Side-chain swaps in a minibinder against a YhcG N-terminal domain-containing protein

The target is a YhcG N-terminal domain-containing protein from Bacteroidales.

Target sequence: MKQDSIIASREQQFGEVIDIILLHQARASRTVNEELLLTAWHVGGYVSSKLKSEEWGSKVVTQLSEYIRSQRPDIKGFGRSSIYNMVMFYDEYSSERFSATVKKYLNSEFVQPIIGQTN

Starting binder sequence: SADAEDAKDPIGRRLKRLLIRHIRFARALRKVLFNFEFVDAAKKSGDEAALEEAKANLRKLLSSPDLPEKVKAKIREVLQ

Folding the sequences together gives this model.
């Protein structure tokens, strides 16, 4: 009986330690996500500008992907399809009308910090 | 291929999931905001058919898996 009470108290204390671990793991994960989205924003914006001006055709995006792979094989996540996903991400979030409409009808917390940090 | 290697890499998979999720959210949110504007315009013009169309579009968006509950709560406020 007393040993069972001590074990239950220990399990609650161990649960509190688990909560601390999970809290900080979630915080670290959010930080990684934010930096990955910032990377995608800046790469997507650069490529989007080149595609919209027609300075780059679709062949150049493939050449960029292969250049990254050849010069920095340690860089992952920048295959051709990933670069186009970054362009789509940038185009969806970069509209001034979108940002203005979000502010009008919603709280700015729905607009990711990335949209507010254009540089 | 670089795309095939990205599919195997933990960071590559994480980035792809993040991008797709945010693209889907942004597109769904545009539909919500368009219909909020549509409701406002229909009310100002007194066009009841347009108002009911805008509200029907918003009701469909309540079922969207790409919208957070805070946005859905705002939709319900507009629908009242």
């Amino acid at each position: 009986m007393k040993q069972d009470s001590i074990i239950a108290s220990r399990e609650q204390q161990f649960g509190e330690v688990i909560d601390i671990i999970l809290l900080h793991q979630a915080r670290a994960s959010r930080t990684v996500n934010e930096e990955l989205l910032l990377t995608a924003w800046h790469v997507g914006g650069y490529v989007s500008s080149k595609l919209k001006s027609e300075e780059w055709g679709s062949k150049v995006v493939t050449q960029l992907s292969e250049y990254i792979r050849s010069q920095r094989p340690d860089i992952k996540g920048f295959g051709r399809s990933s670069i186009y996903n970054m362009v789509m991400f940038y185009d969806e979030y970069s509209s001034e009308r979108f940002s203005a409409t979000v502010k009008k009808y919603l709280n700015s917390e729905f607009v990711q910090p990335i949209i507010g940090q254009t540089n | 291929s670089a795309d095939a290697e990205d599919a195997k890499d933990p960071i590559g998979r994480r980035l792809k999931r993040l991008l797709i999720r945010h693209i889907r959210f942004a597109r769904a949110l545009r539909k919500v905001l368009f219909n909020f504007e549509f409701v406002d315009a229909a009310k100002k013009s007194g066009d009841e058919a347009a108002l009911e169309e805008a509200k029907a579009n918003l009701r469909k968006l309540l079922s969207s898996p790409d919208l957070p509950e805070k946005v859905k709560a705002k939709i319900r406020e507009v629908l009242q």

All structures and effects on binding are computational predictions, and none has been measured.

(1) Within the binder, the paired swaps H22F and R30E leave predicted affinity about the same. Both lie on helix 2. F22 keeps the histidine's contacts with target L37, F89 and Y93 and also reaches I114 and I115. E30 gives up the arginine's salt bridge and hydrogen bond to target E92, placing like charges close together. A gain in packing may offset a loss in electrostatics, but the two cannot be separated here. The starting sequence remains the working design.

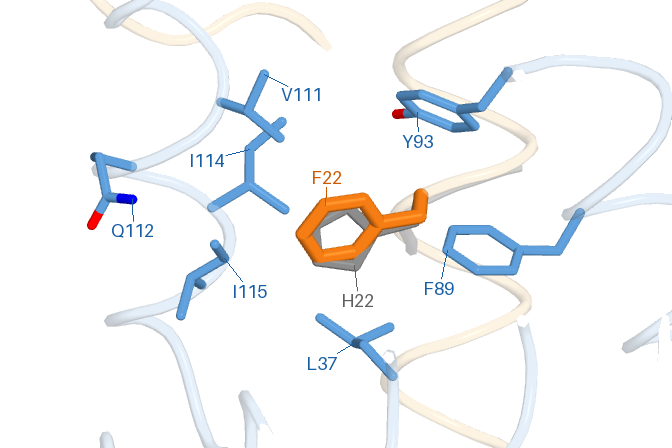
Binder swap H22F beside target L37, F89, Y93, I114 and I115, with the old side chain in gray, the new one in orange and target residues in blue. Throughout, dashed lines are the polar contacts of just the one model drawn; the text counts only contacts that most of the models share.

(2) If L19F is made in this binder, predicted binding goes down. L19, on helix 2, rests against target A40, N85, M86 and F89, whereas the phenylalanine design cannot be placed reliably on the target. The ring is probably too bulky for this site, and the leucine stays.

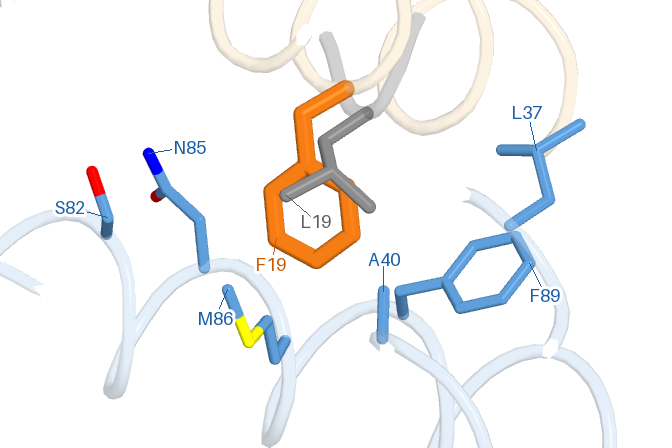
Binder swap L19F among target A40, N85, M86 and F89.

(3) The prediction for L33K is a neutral change. Farther along helix 2, L33 meets target F98, T101, V102, Y105 and L106, of which lysine retains only T101. Binder F25 and A26 now touch target F98, and binder L29 touches T101, which may compensate for the lost hydrophobic contact. The swap is not carried forward.

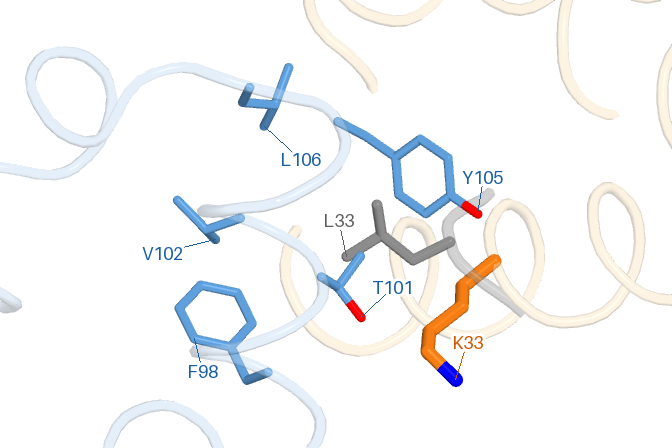
Binder swap L33K with target F98, T101, V102, Y105 and L106.

(4) The L19V swap does not appreciably alter the binder's computed affinity. The shorter valine holds target N85 and F89 but no longer reaches A40 or M86, while binder L15 picks up target F78 and M86. Set beside L19F, this suggests that the site tolerates a smaller side chain more readily than a larger one. The working design keeps L19.

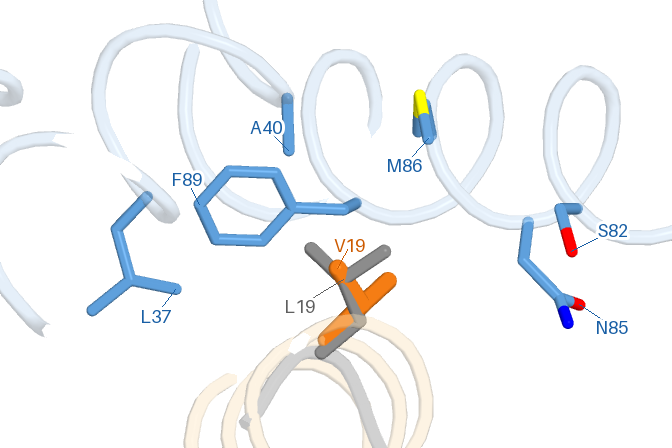
Binder swap L19V among target A40, N85, M86 and F89.

(5) If D9R and R14W are made together, predicted binding goes down sharply. In the working design, loop residue D9 lies against target K76, while R14 on helix 2 hydrogen-bonds to target S29 and N33 and leans on V32 and L36. The new design has no dependable bound structure. Arginine could repel K76, and tryptophan is unlikely to reproduce the hydrogen bonds of R14, so either swap may be responsible. Neither is kept.

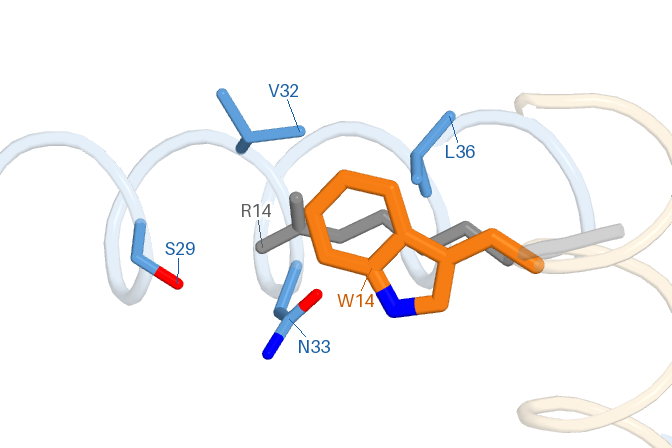
Binder swap R14W near target S29, V32, N33 and L36.

(6) For F25Y, the computed result is an improvement. F25, on helix 2, only grazes target Y93 and F110. Tyrosine settles against F110 and hydrogen-bonds to its backbone, and binder K74 also gains contact with F110. The added hydroxyl plausibly anchors a ring that was contributing little. Y25 enters the working design.

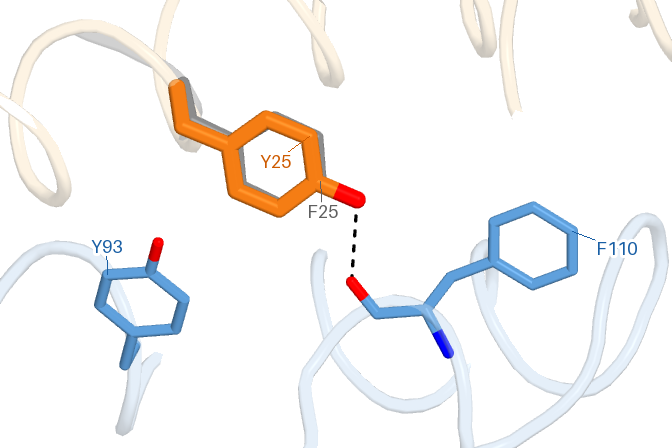
Binder swap F25Y with target Y93 and F110.

(7) Within the binder, E5D has little effect on modelled affinity. E5, on helix 1, makes only glancing contact with target R69 and K76, and the shorter aspartate forms a salt bridge with R69. Such pairs often add little at the edge of an interface, where water competes for both charges, which may be the case here. E5 is retained.

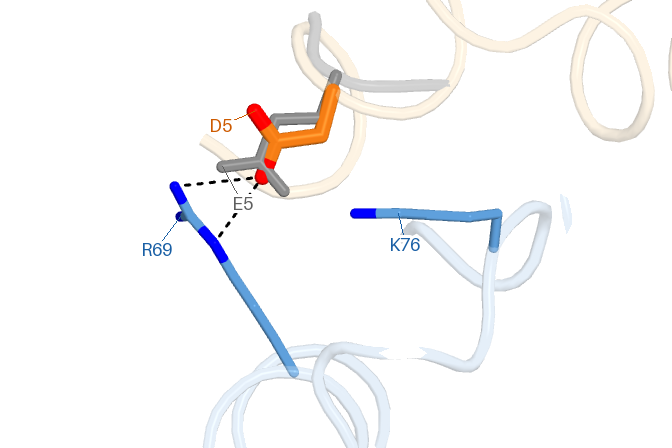
Binder swap E5D near target R69 and K76.

(8) With A26T, binding to the target is predicted to fall steeply. The methyl group of A26, on helix 2, sits against target Y93, and the threonine design yields no trustworthy arrangement of the two chains. A branched, polar side chain may not fit so close to the ring, and threonine also favors helices less than alanine does. The alanine stays.

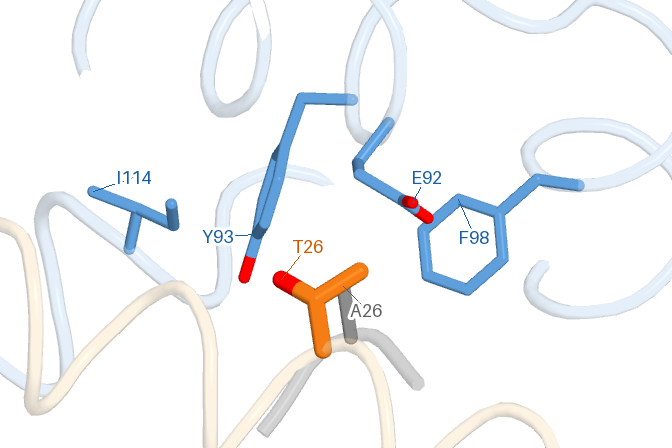
Binder swap A26T beside target E92, Y93, F98 and I114.

(9) L18K amounts to a predicted setback. On helix 2, L18 contacts target N33 and L36, but lysine keeps only N33. Nearby, binder R14 loses its contact with target V32 and its hydrogen bond to the S29 backbone. New contacts from binder D6 and I11 apparently do not make up for this, suggesting that the surface around target L36 prefers a nonpolar partner. The swap is dropped.

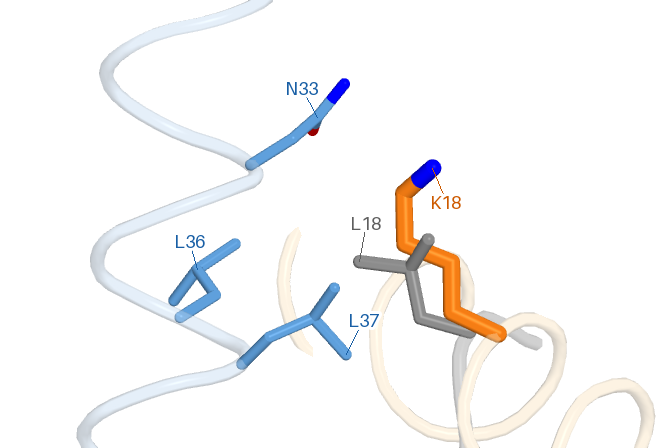
Binder swap L18K with target N33, L36 and L37.

(10) The D3Q swap decreases the binder's predicted affinity. D3, on helix 1, touches target G79 and hydrogen-bonds to the backbone of R80 and S81 and to the S81 side chain. Glutamine makes no lasting contact, and binder D6 loses its bond to the target F78 backbone. A short carboxylate is well suited to the exposed amide groups at the start of a target helix, which probably explains why a longer, neutral residue is a poor substitute. D3 remains.

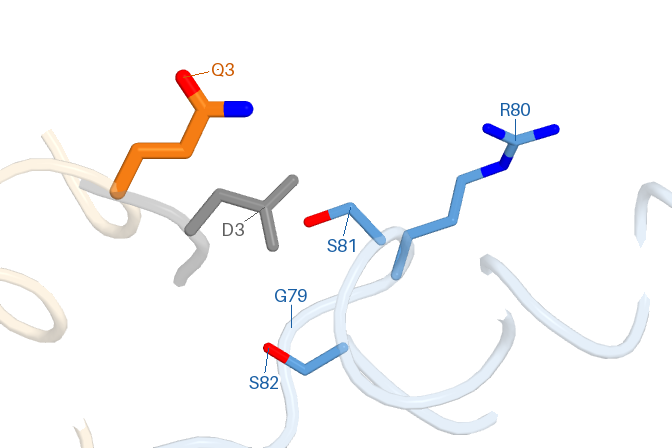
Binder swap D3Q beside target G79, R80, S81 and S82.

(11) If V71L is made, computed binding stays put. V71, on helix 4, contacts target F110, and leucine extends to L106 as well. The extra hydrophobic contact brings no evident benefit, perhaps because other binder residues already cover L106. The working design is unchanged.

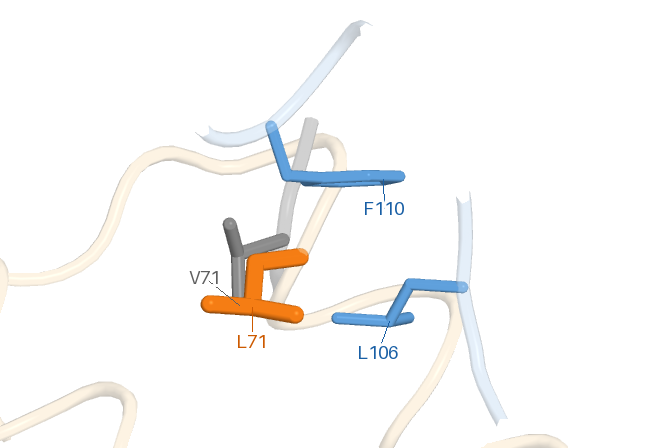
Binder swap V71L with target L106 and F110.

(12) The modelled outcome of R30K is an improvement. At this helix 2 position, lysine does what arginine did, forming a salt bridge with target E92, hydrogen-bonding to its backbone, and lying against E92 and F98. Elsewhere, binder I23 loses contact with target N85. The contacts do not explain the gain. K30 joins Y25 in the working design.

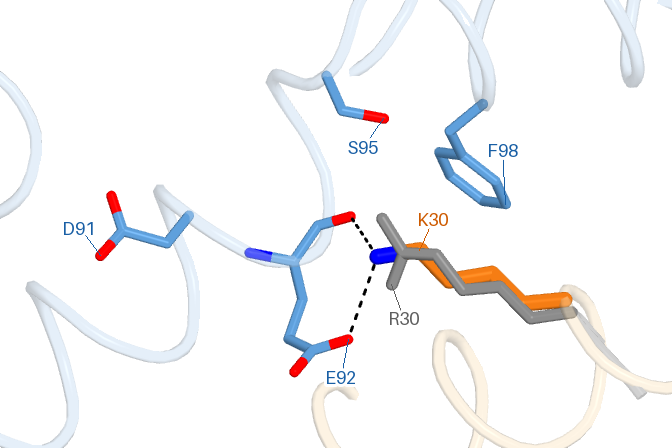
Binder swap R30K near target D91, E92, S95 and F98.

(13) Within the binder that now carries Y25 and K30, L19F greatly decreases predicted affinity. Here the leucine touches target N85, M86 and F89, and with phenylalanine the position of the binder again becomes uncertain. A loss in both backgrounds strengthens the inference that the site lacks room for an aromatic ring. L19 is kept.

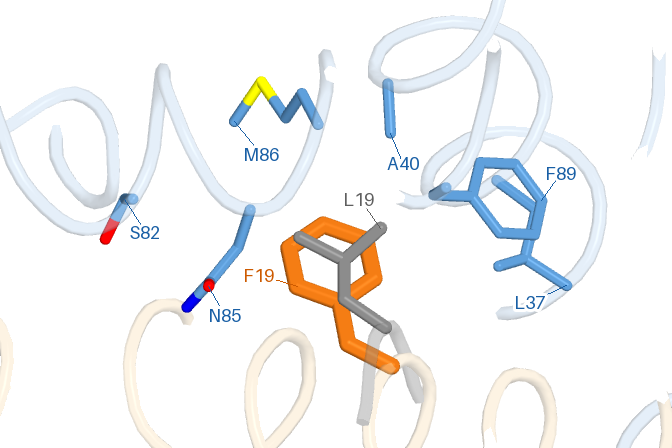
Binder swap L19F with target L37, A40, N85, M86 and F89.

(14) When I23M and K30E are combined, expected binding drops a long way. I23, on helix 2, normally meets target M88 and F89, and K30 pairs with target E92, but the new contacts cannot be modelled with confidence. Repulsion between binder E30 and target E92 is plausible. However, glutamate at this position was tolerated alongside H22F in design 1, so the loss cannot be assigned to charge alone, and methionine may contribute. Both swaps are discarded.

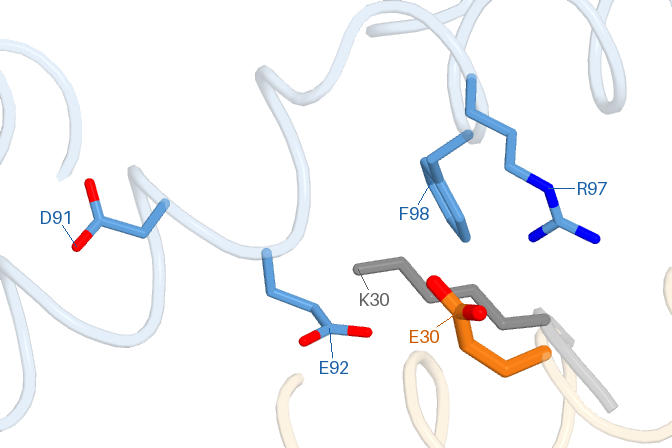
Binder swap K30E near target D91, E92, R97 and F98.

(15) Taken together, H22S and P68N are a predicted improvement. Serine gives up the histidine's contact with target L37 but still touches F89 and Y93, and its backbone keeps the hydrogen bond to Y93. Binder position 68, in a loop, has no stable target contact as either proline or asparagine. Close by on helix 4, K70 exchanges a hydrogen bond to the backbone of target E109 for a salt bridge with that residue. The benefit could come from less crowding at position 22, a more flexible loop, or both. Both swaps enter the working design.

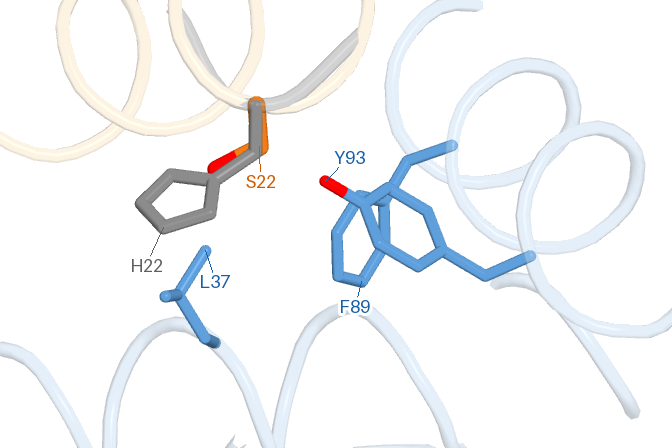
Binder swap H22S beside target L37, F89 and Y93.

(16) The swaps Y25W and R27H, both on helix 2, markedly decrease the binder's computed affinity. Tryptophan lies against target Y93 and P113, abandoning the tyrosine's packing and hydrogen bond at F110. Histidine replaces the arginine's salt bridge to target E92 with a hydrogen bond. Binder D3, K30 and L33 also lose interactions, which suggests a disturbance along much of the interface, although the share due to each swap is unknown. Y25 and R27 stay.

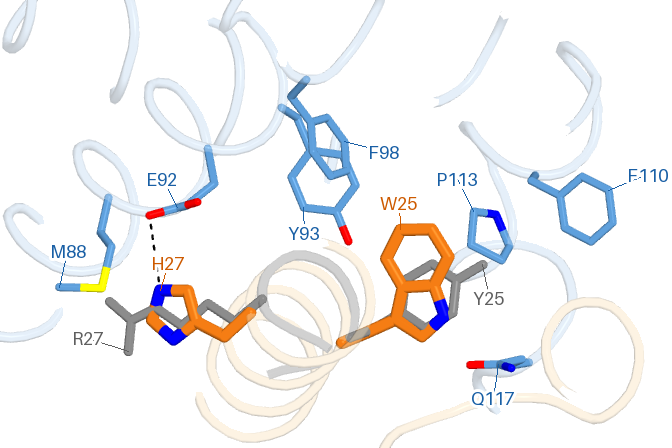
Binder swaps Y25W and R27H with target E92, Y93, F110 and P113.

(17) If S22L is made, predicted binding goes down. Leucine preserves the serine's contacts and regains target L37. Elsewhere, binder L15 loses target G77 and M86 and binder L18 loses L36, while binder D6, I11 and L19 gain contacts. The larger residue may shift how helix 2 sits, although size is unlikely to be the whole explanation, since phenylalanine was tolerated in place of histidine in the paired swap of design 1. S22 is retained.

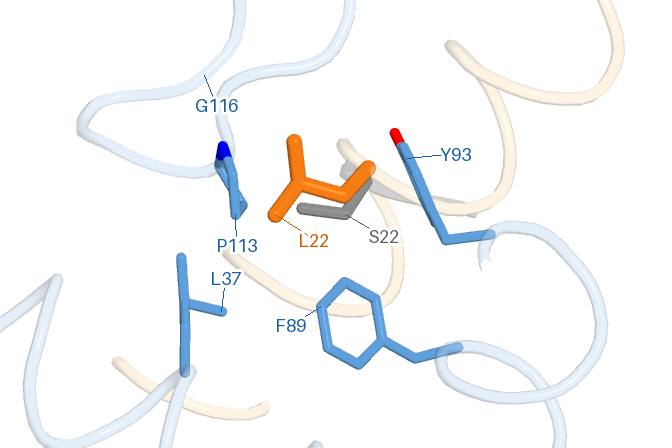
Binder swap S22L among target L37, F89, Y93 and P113.

The best design overall is design 15, which carries H22S, F25Y, R30K and P68N. It is predicted to bind far better than the starting sequence, and its interface is modelled with confidence.

Final binder sequence: SADAEDAKDPIGRRLKRLLIRSIRYARALKKVLFNFEFVDAAKKSGDEAALEEAKANLRKLLSSPDLNEKVKAKIREVLQ

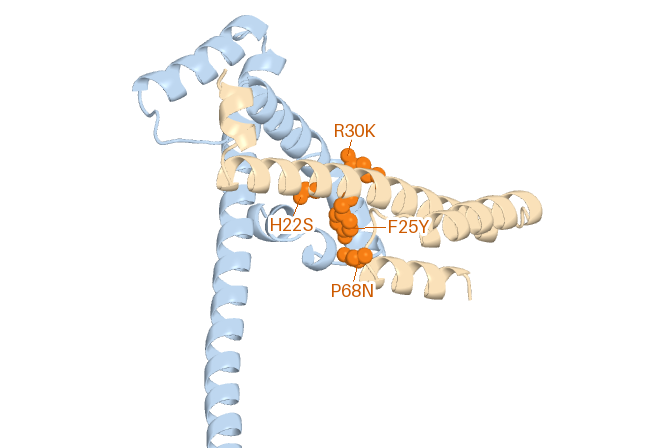
The whole final complex, with the target in pale blue, the binder in pale orange and the side chains that differ from the start as orange spheres.

The predictions favor a binder whose helix 2 presents a mostly nonpolar face of modest side chains to target L36, F89, Y93 and F98. On the binder, this means leucine at 18, leucine or valine at 19, and alanine at 26. Serine is preferred to leucine at 22, though its advantage over histidine is seen only together with N68. Polar interactions flank this face: binder D3 and D6 engage the target backbone from G77 to S81, binder R14 bonds to target S29 and N33, and binder Y25 bonds to the backbone of target F110. Positive residues at binder positions 27 and 30 pair with target E92, with lysine favored over arginine at 30.

The predictions disfavor phenylalanine at binder position 19, threonine at 26, lysine at 18 and glutamine at 3, as well as the pairs D9R with R14W, I23M with K30E, and Y25W with R27H. Positions 5, 33 and 71 tolerate the swaps tried without benefiting from them. Added contact alone does not reliably raise predicted affinity for this target, which appears to favor side chains that fit the available space and preserve hydrogen bonds to its backbone.